# Fitting a nanobody to a helix-turn-helix regulator

How does one small protein hold both a charged helix and the edge of a strand? The site on this target, a helix-turn-helix transcriptional regulator from Actinomycetes, offers acidic and basic side chains, exposed backbone and hydrophobic patches, each calling for different chemistry. Every structure and binding effect described here is predicted by computation, and none is measured.

Target sequence: MGDLERRRLREAGELRVLAHPLRIRIVQVLHELGSATATEVAEKVDESPANCSWHLRQLAKHGFVEETGERKGRQRPWRPVNAFLEWGRPDEAGDVAAAGDELNSALLEHEVGGLRSWLAWRRTDPPEWQDAADFTQCVTWMTADELAEANAEIQRVLMRYQGRTADPGGRPEGVRRVRMFAWAVPAAPTTRAERTTRAERTTRAERTTRAERTTRAESP

Starting nanobody: EVQVVESGGGLVQPGGSLRLSCAASGFTFGEGGPEIGWYRQAPGNQHERVAIILSSGSEFYPDSVKGRFTISRDNAKNTGYLQMNSLKSEDTAVYYCATRGKGFSLYPAVYWGQGTQVTVSS

Predicted starting complex, target first:
């Protein structure tokens, strides 16, 4: 768990480097293998080694991957940088916000693709793994605070076993790499009345917030 | 770099009180400040959340501590607090403060300190 460094992505270039389908796959392959040369990555993603090397250098310019100090023949293997990445704060605007939306879309497509793949092959797993796996949905009614609290609990569950990534020797017998992906977001308004009421509340809240900022700025 | 340091633990008799502090550095709670949670772990057990305070100021507690524990924060001091009253022997654990930022993230963006020991015994 420990002292992982947070990294906030603040520039459109950083976000767009990561918002590329092939570069997302390259980073994932490095996570799966721990480290790999450009040639080894190329075999996994079915691309030329030259193309993968170019993409690895683009990722490295922005600190997403790094070369290791060890040589493997003429090449040094690459590895992912272990950092938490954060972006998309509500106060971002302009090109940075647009680049963040591109990254969100690319990551969503990547994760949905993984789920679709699992749905296609899941019946070939041993029975205990079929029984343990789950695909569940729920639509319900919550306040914003209730949703925020629920998302905090989901994050705690996702983190429960993350210490095992750094500790191969402490892993129990019979473990397997598991992908966990969760999202809990408000549903879109479903009627004209609901959309109109939401728009009116948002406009009123924006006016109130703007008035509060103006009052604070005019005060001493 | 973000650091979180817990303090205020110690030995206390049943029925007693302690106030834990969570000092954050390298991380600003600022506008839309981070959610702050308190967790505990006794030997052989998994982490249990005992309090969370949201950016809105709303507080949530499990039934095991509701009415006895109160979470708060002081954004000006970059500090969160857990007031623990009417302590019981089953409250004995290492207590951890955790924060997370707002926005999207790859990997959960939770920062934990080393913890502070709370021991409730006669």
């Amino acid at each position: 768990m420990g002292d992982l460094e947070r990294r906030r992505l603040r520039e459109a270039g950083e976000l767009r480097v990561l918002a590329h389908p092939l570069r997302i796959r390259i980073v994932q392959v490095l996570h799966e293998l721990g480290s790999a040369t450009a040639t080894e990555v190329a075999e996994k993603v079915d691309e030329s080694p030259a193309n993968c090397s170019w993409h690895l250098r683009q990722l490295a310019k922005h600190g997403f991957v790094e070369e290791t100090g060890e040589r493997k023949g003429r090449q040094r293997p690459w590895r992912p940088v272990n950092a938490f990445l954060e972006w998309g704060r509500p106060d971002e605007a302009g090109d940075v916000a647009a680049a963040g939306d591109e990254l969100n879309s690319a990551l969503l497509e990547h994760e949905v693709g993984g789920l679709r793949s699992w749905l296609a092959w899941r019946r070939t797993d041993p029975p205990e793994w079929q029984d343990a796996a789950d695909f569940t949905q729920c639509v319900t009614w919550m306040t914003a605070d209730e949703l925020a609290e629920a998302n905090a609990e989901i994050q705690r569950v996702l983190m429960r076993y993350q210490g095992r990534t750094a500790d191969p020797g402490g892993r129990p017998e019979g473990v397997r790499r598991v992908r966990m992906f969760a999202w809990a977001v408000p549903a879109a308004p479903t009627t004209r009345a609901e959309r109109t009421t939401r728009a009116e509340r948002t406009t009123r809240a924006e006016r109130t917030t703007r008035a509060e900022r103006t009052t604070r700025a005019e005060s001493p | 770099e973000v650091q979180v340091v817990e303090s205020g633990g110690g030995l206390v008799q049943p029925g007693g009180s302690l106030r834990l502090s969570c000092a954050a550095s390298g991380f600003t709670f600022g506008e839309g400040g981070p959610e702050i949670g308190w967790y505990r772990q006794a030997p052989g057990n998994q982490h249990e959340r005992v309090a969370i305070i949201l950016s809105s100021g709303s507080e949530f507690y499990p039934d095991s501590v509701k009415g006895r524990f109160t979470i708060s924060r002081d954004n000006a001091k970059n500090t969160g607090y857990l007031q623990m009253n009417s302590l019981k022997s089953e409250d004995t654990a290492v207590y951890y403060c955790a924060t997370r930022g707002k926005g999207f993230s790859l990997y959960p963006a939770v920062y934990w300190g080393q913890g502070t020991q709370v021991t409730v015994s006669s």

Residues are numbered sequentially along each chain, without an antibody numbering scheme. Of the binder's recognition loops, CDR2 meets the target helix around Asp145 and Glu149, CDR3 pairs with the target strand at Leu85 and Trp87, and CDR1 starts without a steady contact. Each variant is built from, and compared with, the best design so far, called the reference.

## CDR1 and the first half of CDR3

What does the charge reversal E31R do in CDR1? Computed binding goes down. The binder's Glu31 has no lasting partner on the target, and the arginine variant cannot be placed reliably, so the contacts leave the loss unexplained.

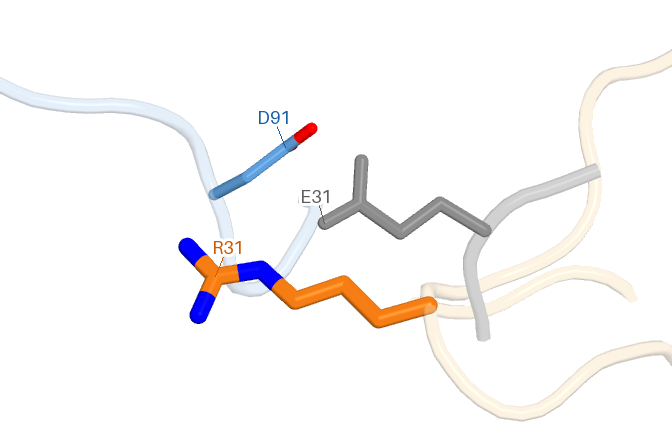
E31R is shown near the target's Asp91, with the old side chain gray, the new one orange and the target blue. Throughout, dashed lines are the polar contacts of just the one model drawn; some don't hold up in repeat predictions, and the text doesn't count them.

How does R100Q + S105G in CDR3 fare? Predicted affinity decreases. In the reference, the binder's Arg100 lies against the target's Gln155 and hydrogen-bonds to it, while its Ser105 rests on the target's Glu86. The variant's binding mode is uncertain. Losing arginine's reach or adding glycine's flexibility could hurt, but the effects cannot be separated here.

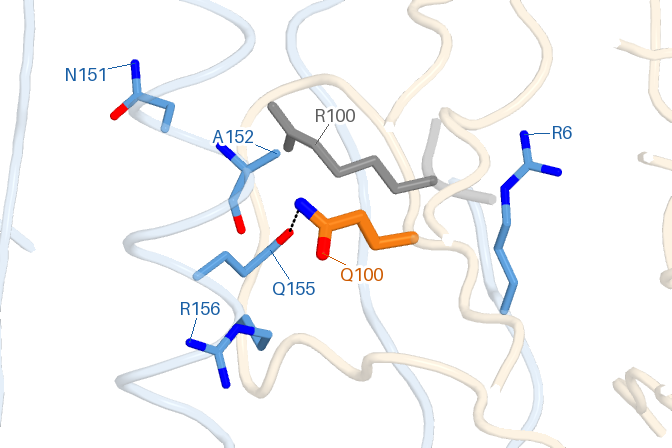
R100Q is shown with the target's Arg6, Gln155 and Arg156.

What about E35N, which removes a negative charge from CDR1? Computed binding stays about level, and the starting design remains the reference. The binder's Glu35 only grazes the target's Ala148 and Ala152, so there may be little to lose, although the variant's placement is unclear.

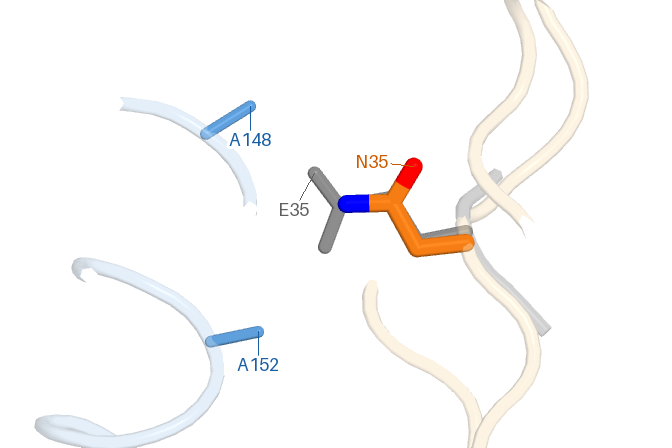
E35N is shown beside the target's Ala148 and Ala152.

What happens when G32D + G101L replaces glycines in CDR1 and CDR3? Predicted affinity increases, and both swaps enter the reference. The binder's Gly101 hardly reaches the target's Glu86, whereas leucine leans on the target's Arg8, whose long carbon stem can suit a nonpolar partner. Binder position 32 has no steady contact before or after.

Further along CDR3, Pro108 gains contact with the target's Leu158, Val110 gains a backbone hydrogen bond to the target's Arg6, and Arg100 loses its hold on the target's Gln155. The loop seems to settle differently, but neither swap can be credited alone.

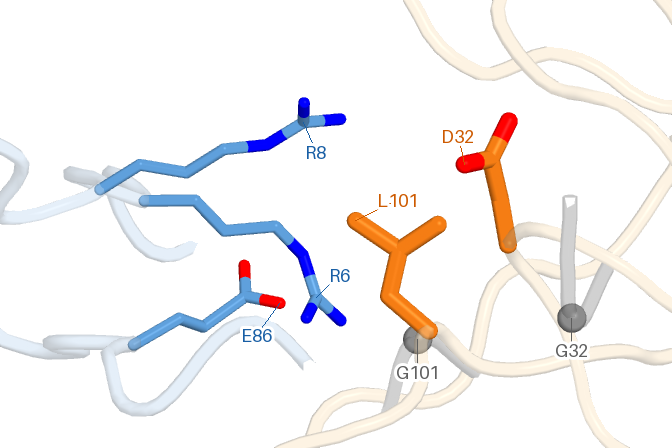
G32D + G101L is shown with the target's Arg6, Arg8 and Glu86.

## The phenylalanines of CDR2 and CDR3, and their neighbours

What follows from F104L, a ring-to-branch swap in CDR3? Computed binding goes down sharply. The binder's Phe104 nestles against the target's Trp87, Gly88 and Asn104, and shares a backbone hydrogen bond with that tryptophan. With leucine, no dependable complex emerges. Leucine has the same backbone groups and is also hydrophobic, which suggests that the ring's size and flatness matter.

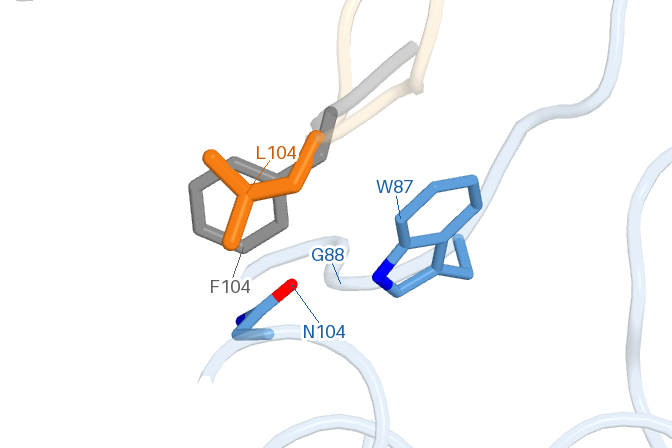
F104L is shown among the target's Trp87, Gly88 and Asn104.

How does F60K + A109F, spanning CDR2 and CDR3, compare? It is expected to be a far weaker binder. The binder's Phe60 lies across the target's Asp145 and Glu149, and its Ala109 touches the target's Glu86. Lysine might seem a natural partner for those helix acids, yet the variant finds no clear docking position. Either the lost ring or the added bulk could be responsible.

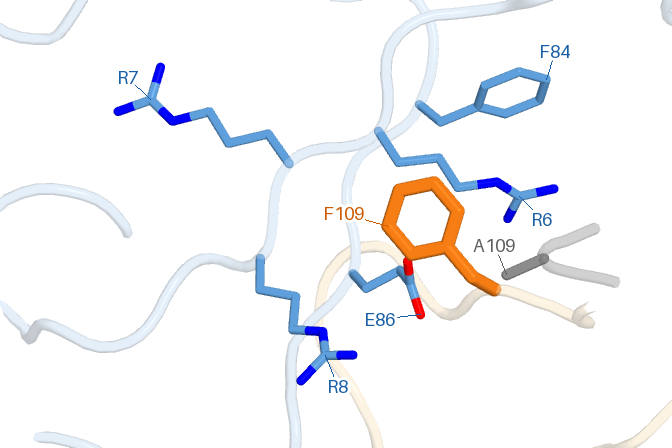
A109F is laid onto the earlier design's pose, near the target's Arg6, Phe84 and Glu86.

What does R100Q do on its own? Predicted affinity decreases. In this reference the binder's Arg100 only brushes the target's Gln155. Glutamine makes fuller contact there, but the binder's Val110 loses its backbone hydrogen bond to the target's Arg6. A closer local fit need not help the whole interface.

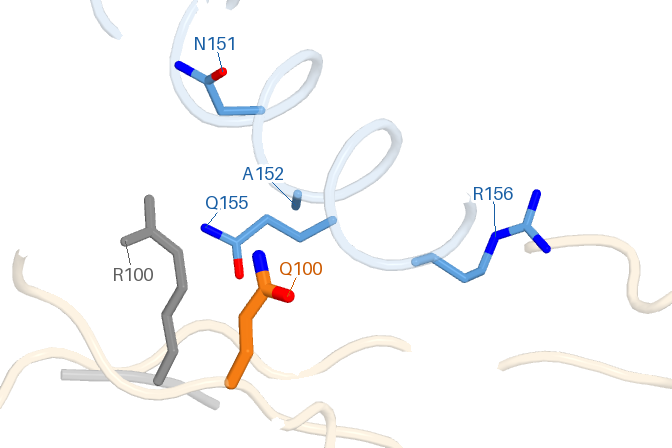
R100Q is shown with the target's Asn151, Ala152, Gln155 and Arg156.

And the single CDR2 swap F60N? Computed binding falls steeply. A small polar amide replaces the ring covering the target's Asp145 and Glu149, and the bound arrangement becomes uncertain. This isolates binder position 60 and suggests that a broad surface against the carbon portions of those acids is valuable.

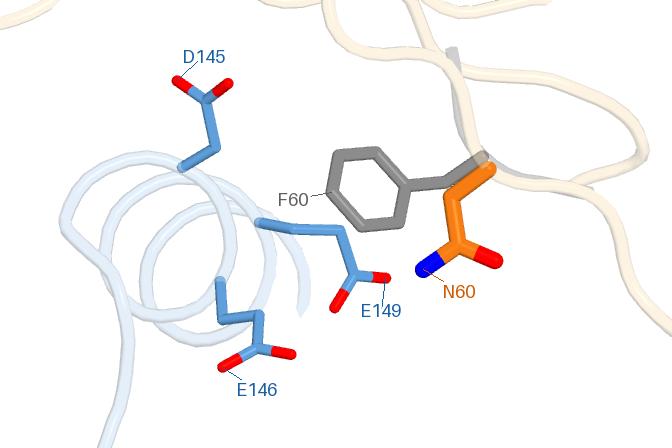
F60N is laid onto the earlier design's pose, beside the target's Asp145, Glu146 and Glu149.

Where does F60D + G103M lead? To a large decrease in predicted affinity, with no reliable model of the complex. Aspartate would put negative charge beside the target's Asp145 and Glu149. Methionine enlarges a CDR3 glycine that skims the target's Trp87 and Gly88. Given F60N, losing the ring may be explanation enough, and methionine's effect remains unknown.

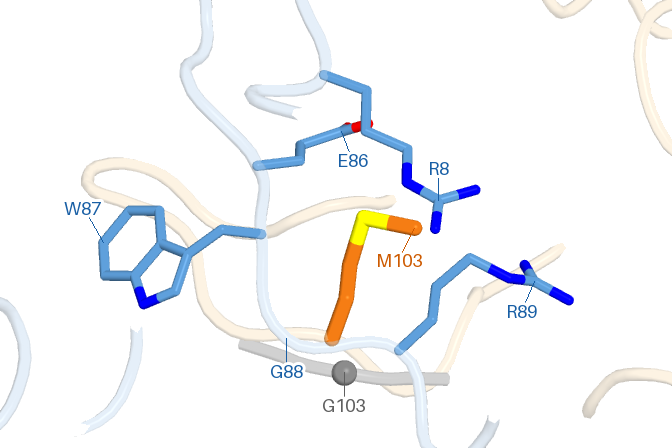
G103M is shown near the target's Glu86, Trp87, Gly88 and Arg89.

What comes of I52N + R100L, which makes CDR2 more polar and CDR3 less so? The variant is expected to bind more weakly. The binder's Ile52 lightly touches the target's Glu149 and Ala152, as its Arg100 does the target's Gln155. The replacements cannot be located with confidence, and such faint original contacts do not reveal which swap matters.

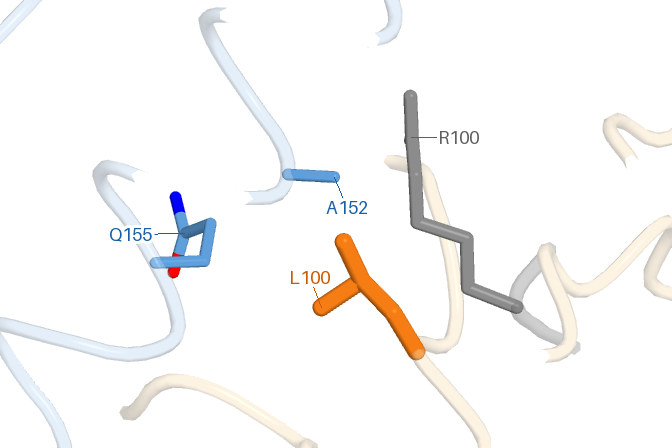
R100L is shown with the target's Ala152 and Gln155.

## CDR1 at the rim

What is the effect of P34K? Computed binding goes up, and the reference now carries it alongside G32D + G101L. Neither proline nor lysine makes steady contact with the target. Elsewhere, the binder's Arg100 settles back against the target's Gln155, while its Phe104 loses touch with the target's Asn104. The benefit is presumably indirect, perhaps from a freer backbone or the added charge.

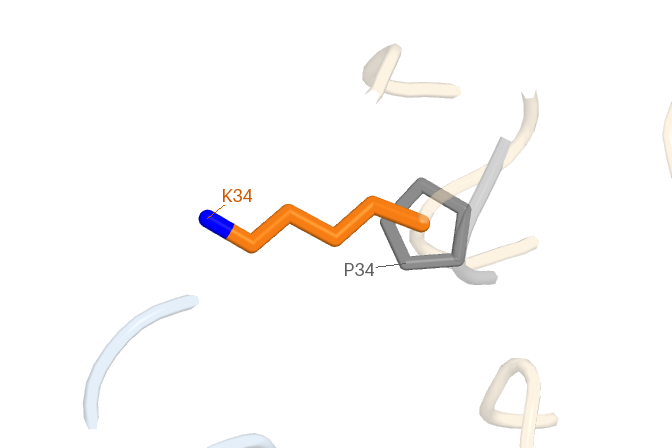
P34K is shown with no target residue close enough to be drawn.

## CDR3 between strand and helices

How does the modest enlargement S105N + V110L play out? Predicted affinity decreases. Like serine, the new asparagine only skims the target's Leu85, Glu86 and Trp87. Leucine keeps valine's backbone hydrogen bond to the target's Arg6 and its contact with the target's Met159. These unchanged contacts do not account for the decline.

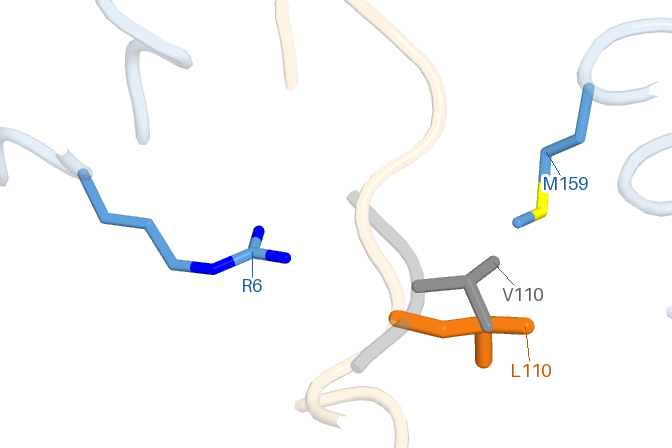
V110L is shown with the target's Arg6 and Met159.

What does R100Q do now that the binder carries Lys34? Computed binding goes down again. Both arginine and glutamine rest against the target's Gln155, but the binder's framework Trp112 loses contact with the target's Met159. Both tests of this swap alone cost a contact elsewhere, hinting that arginine helps position the end of the loop.

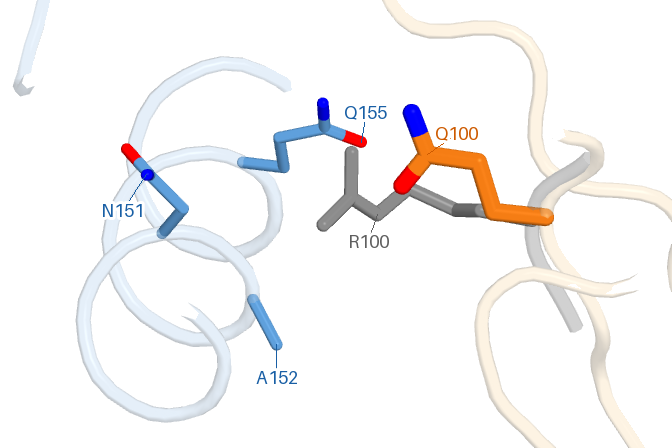
R100Q is shown beside the target's Asn151, Ala152 and Gln155.

What if P108D puts an acid into the loop? The result is expected to be a weaker binder. The binder's Pro108 sits against the target's Leu158, Met159 and Gln162. Aspartate keeps Met159, reaches the target's Phe84, and forms a salt bridge and a backbone hydrogen bond with the target's Arg6.

Meanwhile, the binder's Ala109 trades the target's Glu86 for Gln155, and the binder's Val110 and Arg49 lose packing against the target's Met159 and Glu153, respectively. The new charge pair apparently cannot repay the loss of proline's rigid, nonpolar fit.

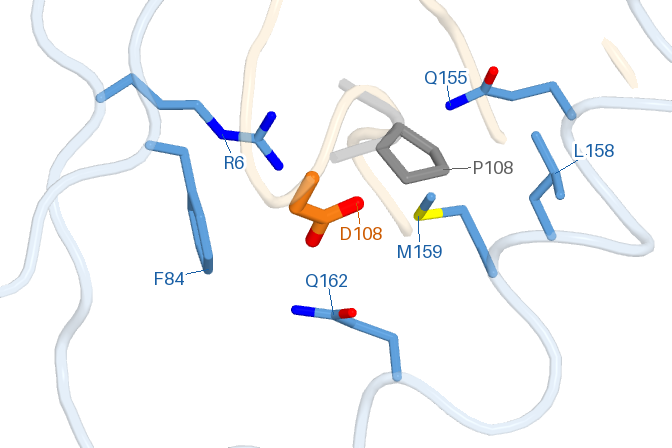
P108D is shown with the target's Arg6, Phe84, Leu158, Met159 and Gln162.

How about an acid earlier in the loop, with S105D? Predicted affinity decreases greatly. The binder's Ser105 makes only glancing contact with the target's Leu85, Glu86 and Trp87, and the aspartate variant has no trustworthy bound arrangement. Repulsion from the target's Glu86 is plausible, though it would not explain the earlier losses with glycine or asparagine, each accompanied by another swap.

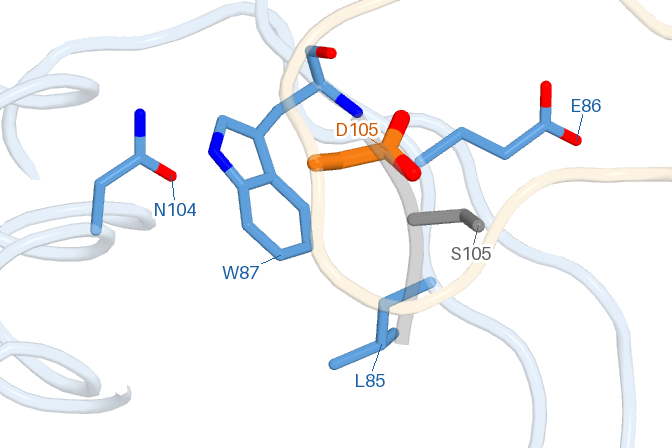
S105D is laid onto the earlier design's pose, near the target's Leu85, Glu86 and Trp87.

What does the bulkier side chain of L106W do? Computed binding goes up, and the swap is kept. The binder's Leu106 touches the target's Leu85 and Trp87 and pairs its backbone with that of Leu85. Tryptophan preserves all this while reaching Leu18, Ile24, Val27 and Leu107 in the target's helices. Its broad ring system appears to fill a hydrophobic pocket that leucine only enters.

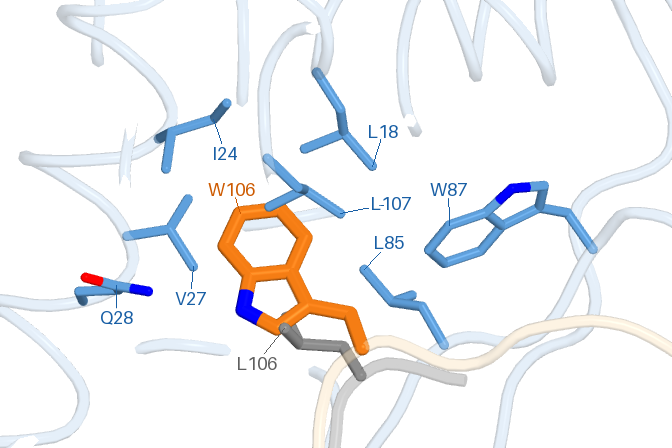
L106W is shown among the target's Leu18, Ile24, Val27, Leu85, Trp87 and Leu107.

## The whole interface

The best design overall carries G32D + P34K + G101L + L106W: EVQVVESGGGLVQPGGSLRLSCAASGFTFGEDGKEIGWYRQAPGNQHERVAIILSSGSEFYPDSVKGRFTISRDNAKNTGYLQMNSLKSEDTAVYYCATRLKGFSWYPAVYWGQGTQVTVSS

It is expected to be a far stronger binder than the start, and its interface is modelled with moderate confidence. In this complex, the binder's Asp32 forms a salt bridge with the target's Arg89, which the binder's Leu101 now also touches.

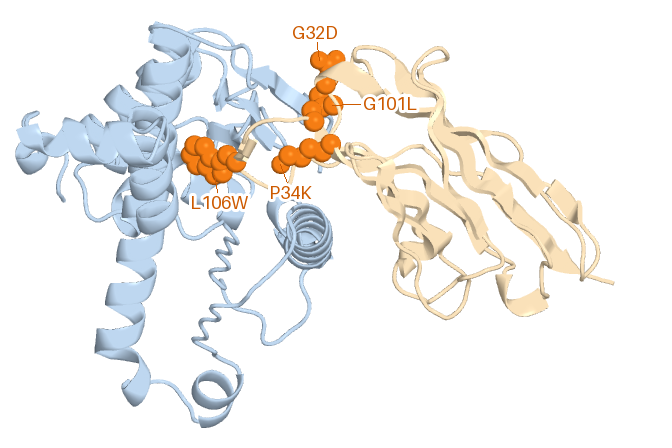
The final complex shows the target in pale blue and the binder in pale orange, with side chains that differ from the start as orange spheres.

The predictions favor a binder whose CDR3 backbone pairs with the target's Leu85 and Trp87, with phenylalanine at binder position 104 and tryptophan at 106 reaching into the hydrophobic pocket. Along the target's charged helix, they favor the binder's aromatic Phe60, long, basic Arg100 and compact Pro108. The binder's Arg49 keeps salt bridges to the target's Glu149 and Glu153, and its Ser56 and Ser58 keep hydrogen bonds to the target's Asp145, though no variant tests them. At the rim, the binder's Lys34 is favored, as are Asp32 and Leu101 as a pair.

The predictions argue against giving up the binder's ring at 60 or 104, placing aspartate at 105 or 108, or using glutamine at 100 or arginine at 31. Despite this target's many charges, they favor preserving close nonpolar fits over trading them for new polar contacts.